The target was a snake toxin/toxin-like domain-containing protein from Elopomorpha, with the sequence: MGSFTLTLSVLVISCYVAQALKCYHCPFNTTCDPPEVMECGYLETWCIRIAIHSMNVGGTIQRCAKEAECSGEKHLPQLVEKHCCDTDLCN

The starting design was a 63-residue minibinder: GPSSDEAAAEDVRLARRFFRRRRRRLEARGEATPETIRMLRRLKRAVISAILAGEAEEEEDDD

In silico complex, binder last:
Amino acid sequence: MGSFTLTLSVLVISCYVAQALKCYHCPFNTTCDPPEVMECGYLETWCIRIAIHSMNVGGTIQRCAKEAECSGEKHLPQLVEKHCCDTDLCN
Amino acid sequence: GPSSDEAAAEDVRLARRFFRRRRRRLEARGEATPETIRMLRRLKRAVISAILAGEAEEEEDDD
């Protein structure tokens, strides 16, 4: 009785206390000054920033991202920067 | 707001448009050398690869 109640309570509290991650949101090649704040959806546990450092092109992408989008970035050339982070507005 | 999958697809579309416009601008100015076109293509592929988590869609230049 108590074990089941505590387990269910923890699950419920975790859902309500686990606030959605918030990330800056700016689509590619959009002037965002300032960027908007976006609440992430289910399984979107990362903020992502992709920046282009070539030919004075100030292209930046900022948005929520899922784990898969953040785990496969190891082959990018120096001209493209990709960073993922998991705290509010970290991108 | 849109899901991250939908946002990624939109970012790919915007990136393809951006790089296409840049190439056309270089061509119009007579600045479209093979080297500049190759670098622009590499940058486009890198951006799309970053958006798609490492699975870059190869753009085939057939016809």
């Amino acid at each position: 009785m108590g074990s089941f109640t505590l387990t269910l309570s923890v699950l419920v509290i975790s859902c309500y206390v686990a606030q959605a991650l918030k990330c800056y949101h700016c689509p590619f090649n959009t002037t965002c000054d300032p960027p908007e704040v976006m609440e992430c959806g289910y399984l979107e546990t990362w903020c992502i920033r992709i920046a282009i450092h070539s030919m004075n092109v100030g292209g930046t992408i900022q948005r929520c991202a899922k784990e898969a989008e953040c785990s496969g970035e190891k082959h990018l050339p120096q001209l493209v920067e990709k960073h993922c982070c998991d705290t509010d507005l970290c991108n | 707001g849109p899901s991250s999958d939908e946002a990624a697809a939109e970012d790919v579309r915007l990136a393809r448009r951006f790089f296409r416009r840049r190439r056309r601008r270089l061509e119009a100015r007579g600045e479209a050398t093979p080297e500049t076109i190759r670098m622009l293509r590499r940058l486009k592929r890198a951006v799309i690869s970053a958006i798609l988590a490492g699975e870059a869609e190869e753009e085939e230049d057939d016809d």

All structures were modelled rather than measured, so every effect on binding described here is a prediction.

The first mutant carried A7I+A53T, and its predicted binding held about steady. In binder helix 1, Ala7 had only grazed target Arg63, whereas the larger Ile7 rested against Met38 and Arg63. Binder Thr53, in a loop, met target Glu69 as alanine had. Losses elsewhere, including the salt bridge from binder Asp11 to target Arg63, may have offset the added packing. The starting design remained the parent sequence.

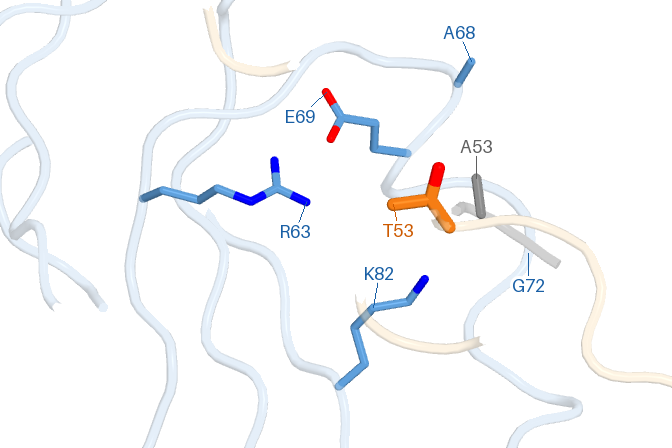
The A53T swap near target Ala68, Glu69 and Lys82, with the old side chain in gray, the new one in orange and target residues in blue. Dashes in these pictures mark polar contacts in a single prediction; the text goes by what most predictions agree on, which may be fewer bonds.

Following A15G+V47R, the target was predicted to be bound far more weakly than by the parent sequence. Binder Ala15 (helix 1) had touched target Phe28, and binder Val47 (helix 2) target Ile52, but the mutant could not be placed reliably. Glycine may have loosened its helix, or arginine may have brought charge onto a nonpolar surface. Neither swap was kept.

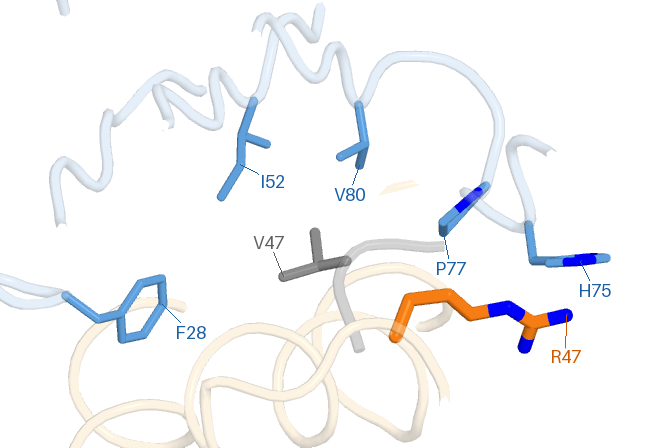
The V47R swap with target Phe28, Ile52 and Val80.

Predicted binding under I51Y was severely impaired, and the swap was dropped. Ile51 in binder helix 2 had lain against target Ile61. Tyrosine also reached target Ile50, but binder Asp11 lost target Ile61 and binder Ala50 lost target Leu76, suggesting that the bulky ring fitted only by disturbing its neighbors.

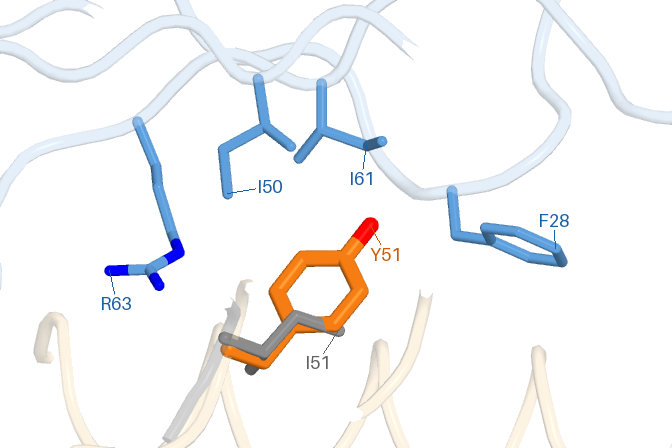
The I51Y swap with target Phe28, Ile50, Ile61 and Arg63.

The computed affinity of V47F was an improvement over the parent sequence. Where binder Val47 had met only target Ile52, phenylalanine spread across Phe28, Ile50, Ile52, Ile61 and Val80, and binder Phe19 joined it on target Ile52. The ring probably filled a hydrophobic hollow too large for valine. This mutant became the parent sequence.

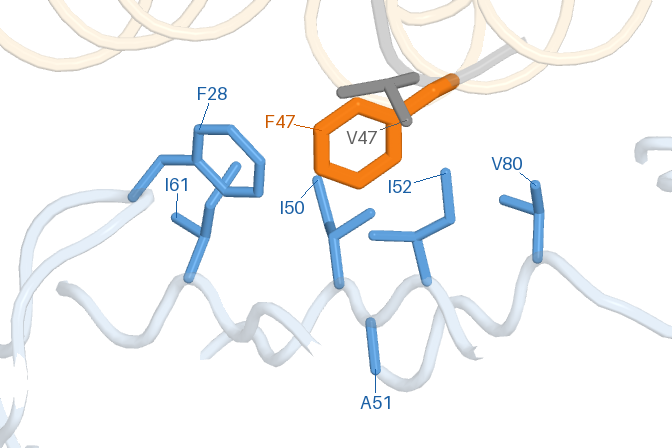
The V47F swap among target Phe28, Ile50, Ile52, Ile61 and Val80.

F18L+I51L was predicted to be strongly unfavorable and was not retained. In binder helix 1, Leu18 kept the contacts of Phe18 with target Phe28 and Val57, while binder Leu51 kept those of Ile51 with target Ile50 and Ile61. Binder Phe47 slipped off target Val80, but the contacts did little to explain so large a decline.

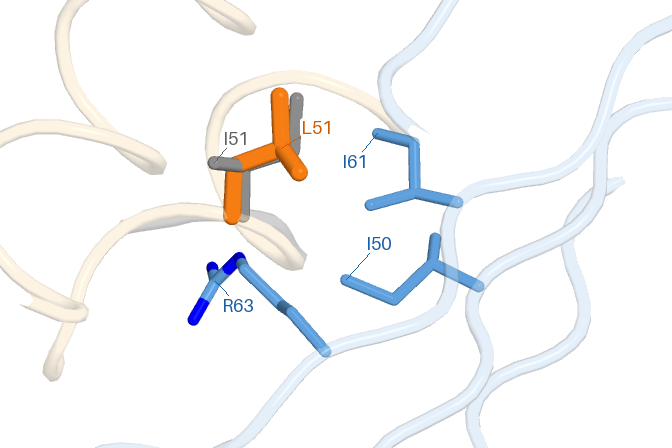
The I51L swap with target Ile50, Ile61 and Arg63.

For A50I, the prediction was that binding deteriorated. Ala50 in binder helix 2 had touched target Leu76 and made a backbone hydrogen bond to target Lys82. Isoleucine added packing against target Ile50 and Val80 but lost that bond. A larger side chain may have crowded this close approach, and alanine was retained.

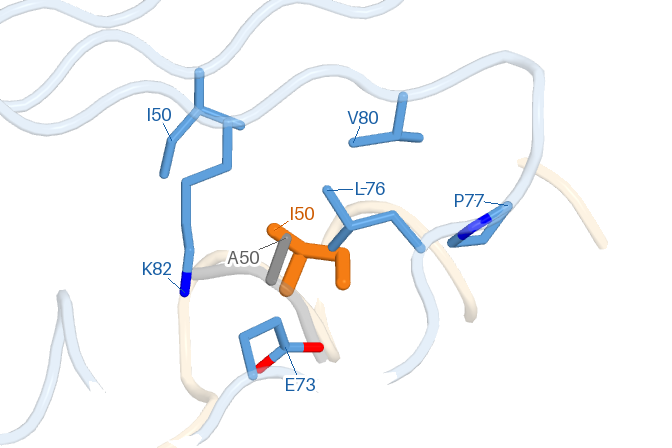
The A50I swap with target Ile50, Leu76, Val80 and Lys82.

Following A53S, the target was expected to be bound about as well as by the parent sequence, which stayed unchanged. Binder Ala53 had rested on target Glu69, whereas serine only skimmed Ala68, Glu69 and Lys82. This loop contact therefore seemed to contribute little.

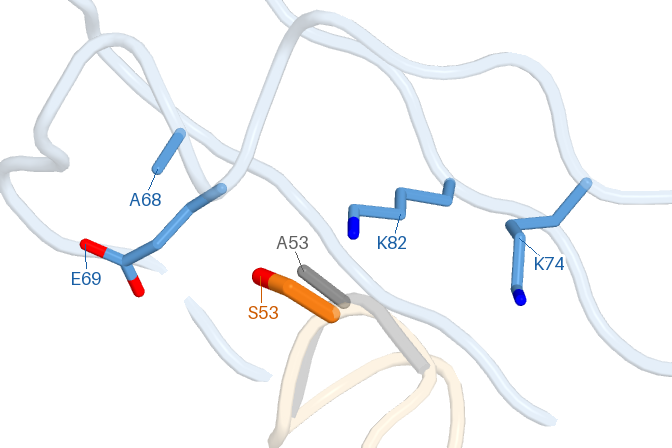
The A53S swap with target Ala68, Glu69 and Lys82.

Modelled binding under L43M+F47R was greatly impaired, and both swaps were discarded. In binder helix 2, Leu43 had contacted target Ile52 and Phe47 had covered the surrounding hydrophobic patch. No dependable arrangement of the complex emerged for the mutant. As with the earlier arginine at binder position 47, burial of a charge was a plausible cause, although neither mutant isolated it.

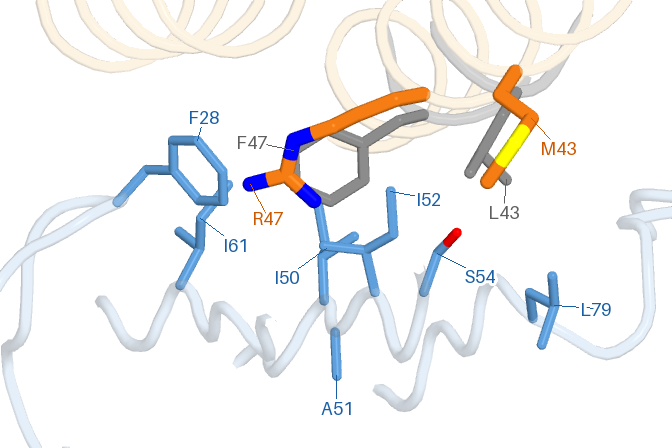
The L43M+F47R mutant laid onto the earlier design's pose, with target Phe28, Ile52, Ile61 and Leu79.

The computed affinity of F18L alone showed no real departure from the parent sequence, and the swap was not adopted. Binder Leu18 met target Phe28 and Val57 as phenylalanine had, so an aliphatic side chain apparently sufficed. This implicated I51L, alone or in combination, in the decline of F18L+I51L, and suggested that binder position 51 was sensitive to shape.

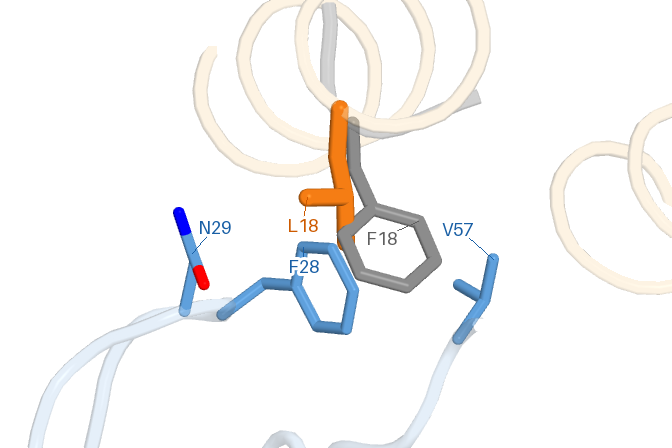
The F18L swap with target Phe28, Asn29 and Val57.

R22Y+F47Y was modelled as highly unfavorable and was set aside. In binder helix 1, Arg22 had hydrogen-bonded to the backbone of target Met55, whereas Tyr22 only lay against target Asn56 and Val57. Binder Tyr47 kept most of the phenylalanine contacts but exchanged target Val80 for Ala51. Either the lost bond or a hydroxyl in nonpolar surroundings could have been responsible.

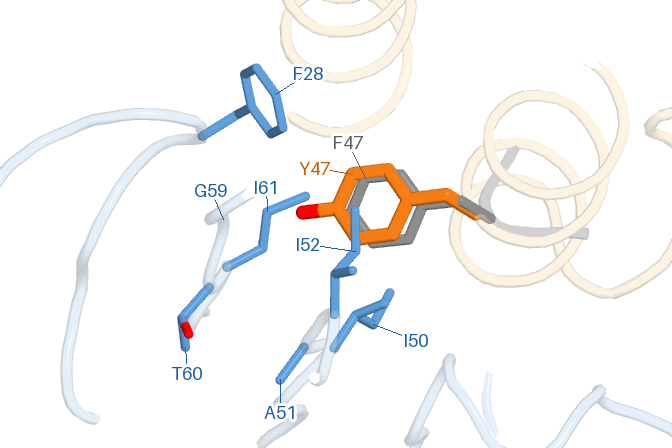
The F47Y swap with target Phe28, Ile50, Ala51, Ile52 and Ile61.

For A50K, predicted binding deteriorated sharply, and the swap was rejected. Binder Lys50 preserved the contact with target Leu76 and the backbone bond to Lys82, and added packing against target Ile50, Val80 and Lys82, while binder Ala46 lost target Pro77. Bulk thus explained both swaps at this position better than loss of the bond did, with a positive charge beside target Lys82 perhaps adding to the cost.

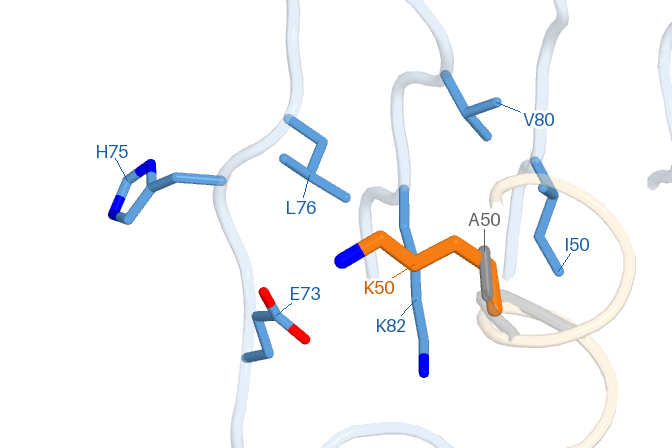
The A50K swap with target Ile50, Leu76, Val80 and Lys82.

Following S4R+L40N, the target was predicted to be bound less well than by the parent sequence. Ser4 in binder helix 1 had hydrogen-bonded to target Glu44 and Glu69, and Leu40 in helix 2 had touched target Met55. Neither replacement held a lasting contact, despite the complementary charge of arginine, and the salt bridge from binder Asp5 to target Lys66 disappeared. The start of helix 1 may have lost its anchorage. Neither swap was carried forward.

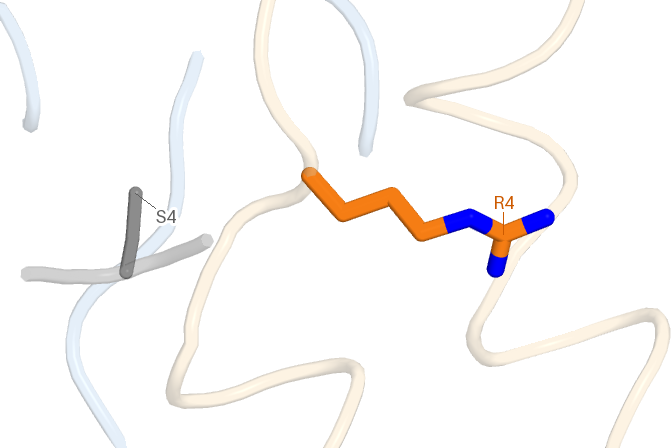
The S4R swap, with the old binder laid onto the new pose and no target residue near enough to be drawn.

Expected binding under A8F+F18Q was heavily impaired, and the mutant, which had no well-defined position on the target, was dropped. Ala8 in binder helix 1 had sat at the edge of target Arg63 and Glu69, where a ring may not have fitted. Alternatively, glutamine at binder position 18 may have been too polar for target Phe28 and Val57, which had accepted phenylalanine and leucine.

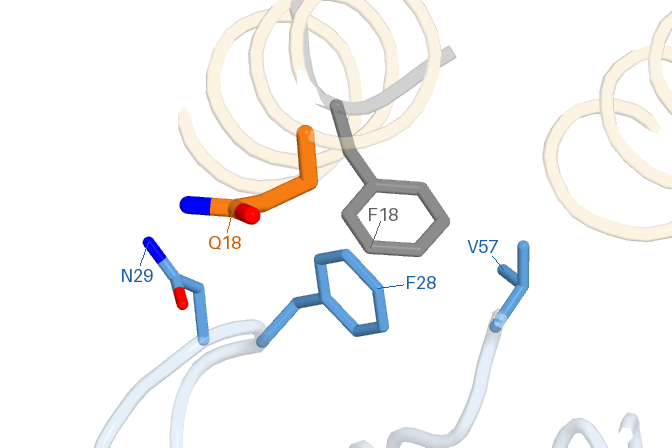
The F18Q swap with target Phe28, Asn29 and Val57.

The computed affinity of L14K+E58L improved on the parent sequence, and both swaps were carried forward. In binder helix 1, Lys14 lay against target Phe28 as leucine had, presumably through its aliphatic stem. Position 58, in binder helix 3, made no persistent target contact before or after. Binder Phe18 gained target Met55, while binder Asp11 lost its salt bridge to target Arg63. These shifts did not clearly explain the gain.

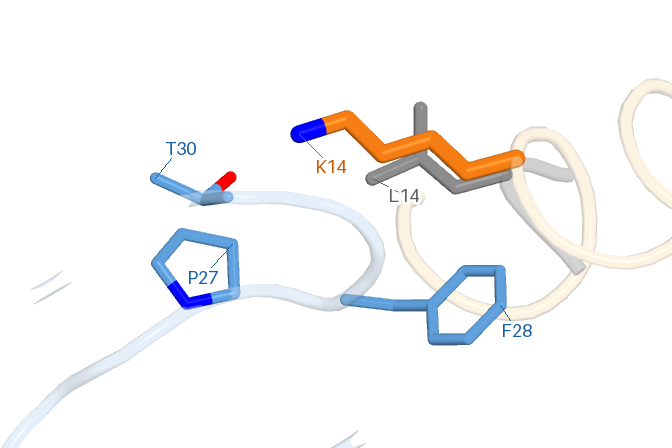
The L14K swap with target Pro27, Phe28 and Thr30.

D5E+A7L was predicted to be favorable and became the parent sequence. In binder helix 1, Glu5 kept the salt bridge to target Lys66 and also packed against that residue, though it approached the like-charged target Glu44. Binder Leu7 reached target Met38 and Arg63, where alanine had only brushed Arg63. Added packing may have helped, but Ile7 had made the same contacts in a mutant with no net gain, and neither swap could be credited alone.

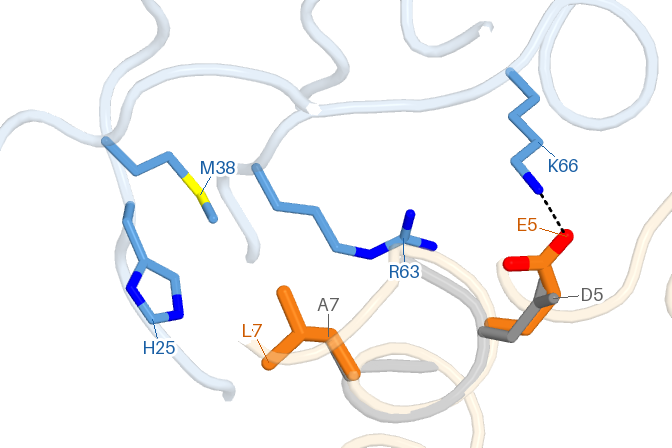
The D5E+A7L swaps with target His25, Met38, Arg63 and Lys66.

For A53S+E55F, modelled binding held roughly steady, leaving the parent sequence unchanged. Binder Ser53 touched target Lys74 in place of alanine's faint contacts with Ala68, Glu69 and Lys82. In binder helix 3, Phe55 met target Glu69, whereas Glu55 had had no stable partner. Packing against these flexible, charged side chains apparently added little.

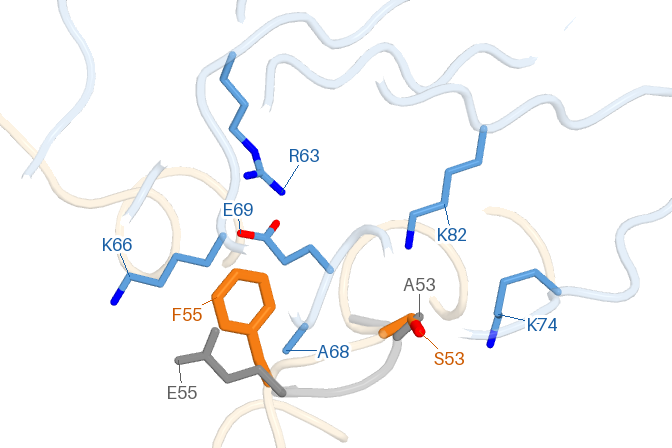
The A53S+E55F swaps with target Ala68, Glu69, Lys74 and Lys82.

Following L7V+A46E, the target was predicted to be bound much more weakly than by the parent sequence, and neither swap was kept. The shorter binder Val7 lost target Met38 and only grazed His25 and Arg63. In binder helix 2, Glu46 met target Leu76 and Val80 instead of Pro77, and elsewhere binder Ser4 lost its hydrogen bond to target Glu69. Reduced packing and a carboxylate against nonpolar residues were both plausible causes.

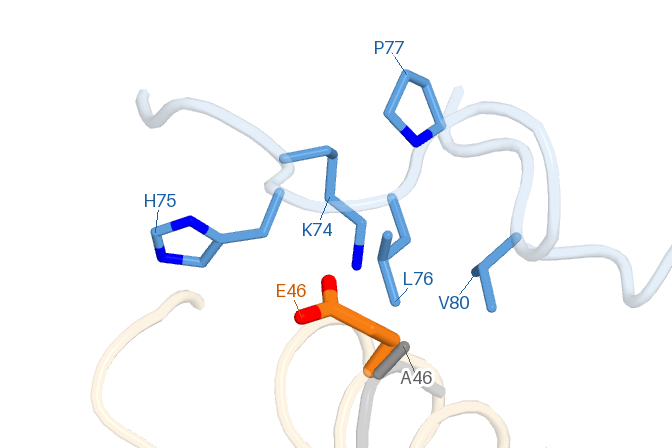
The A46E swap with target Leu76, Pro77 and Val80.

The best design overall, predicted to bind far better than the starting design, carried D5E+A7L+L14K+V47F+E58L: GPSSEELAAEDVRKARRFFRRRRRRLEARGEATPETIRMLRRLKRAFISAILAGEAELEEDDD

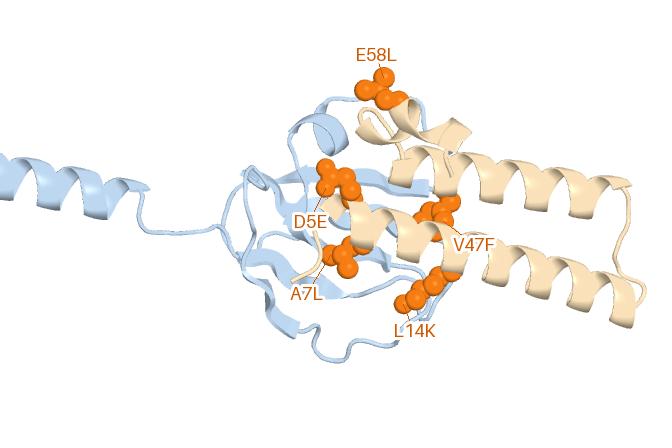
The whole final complex, with the target in pale blue, the binder in pale orange and side chains that differ from the start as orange spheres.

Taken together, the predictions favored a binder that covered the hydrophobic patch formed by target Phe28, Ile50, Ile52, Ile61 and Val80. Phenylalanine at binder position 47, the only swap to give a gain on its own, spanned this patch, supported by binder Phe19, Leu43 and Ile51. Binder Asp11, Lys14, Ala15 and Phe18 surrounded target Phe28, with Asp11 hydrogen-bonding to its backbone and leucine also acceptable at position 18. Near the start of helix 1, the favored design paired binder Ser4 with target Glu44 and Glu69, binder Glu5 with target Lys66, and binder Leu7 with target Met38 and Arg63.

The predictions also favored keeping a small alanine at binder position 50 and isoleucine at 51, whereas loop position 53 tolerated small polar residues. They argued most directly against added bulk at 50 and tyrosine at 51. Less directly, because those swaps came in pairs, they argued against charged or polar side chains at binder positions 18, 46 and 47, which faced the target's nonpolar surface.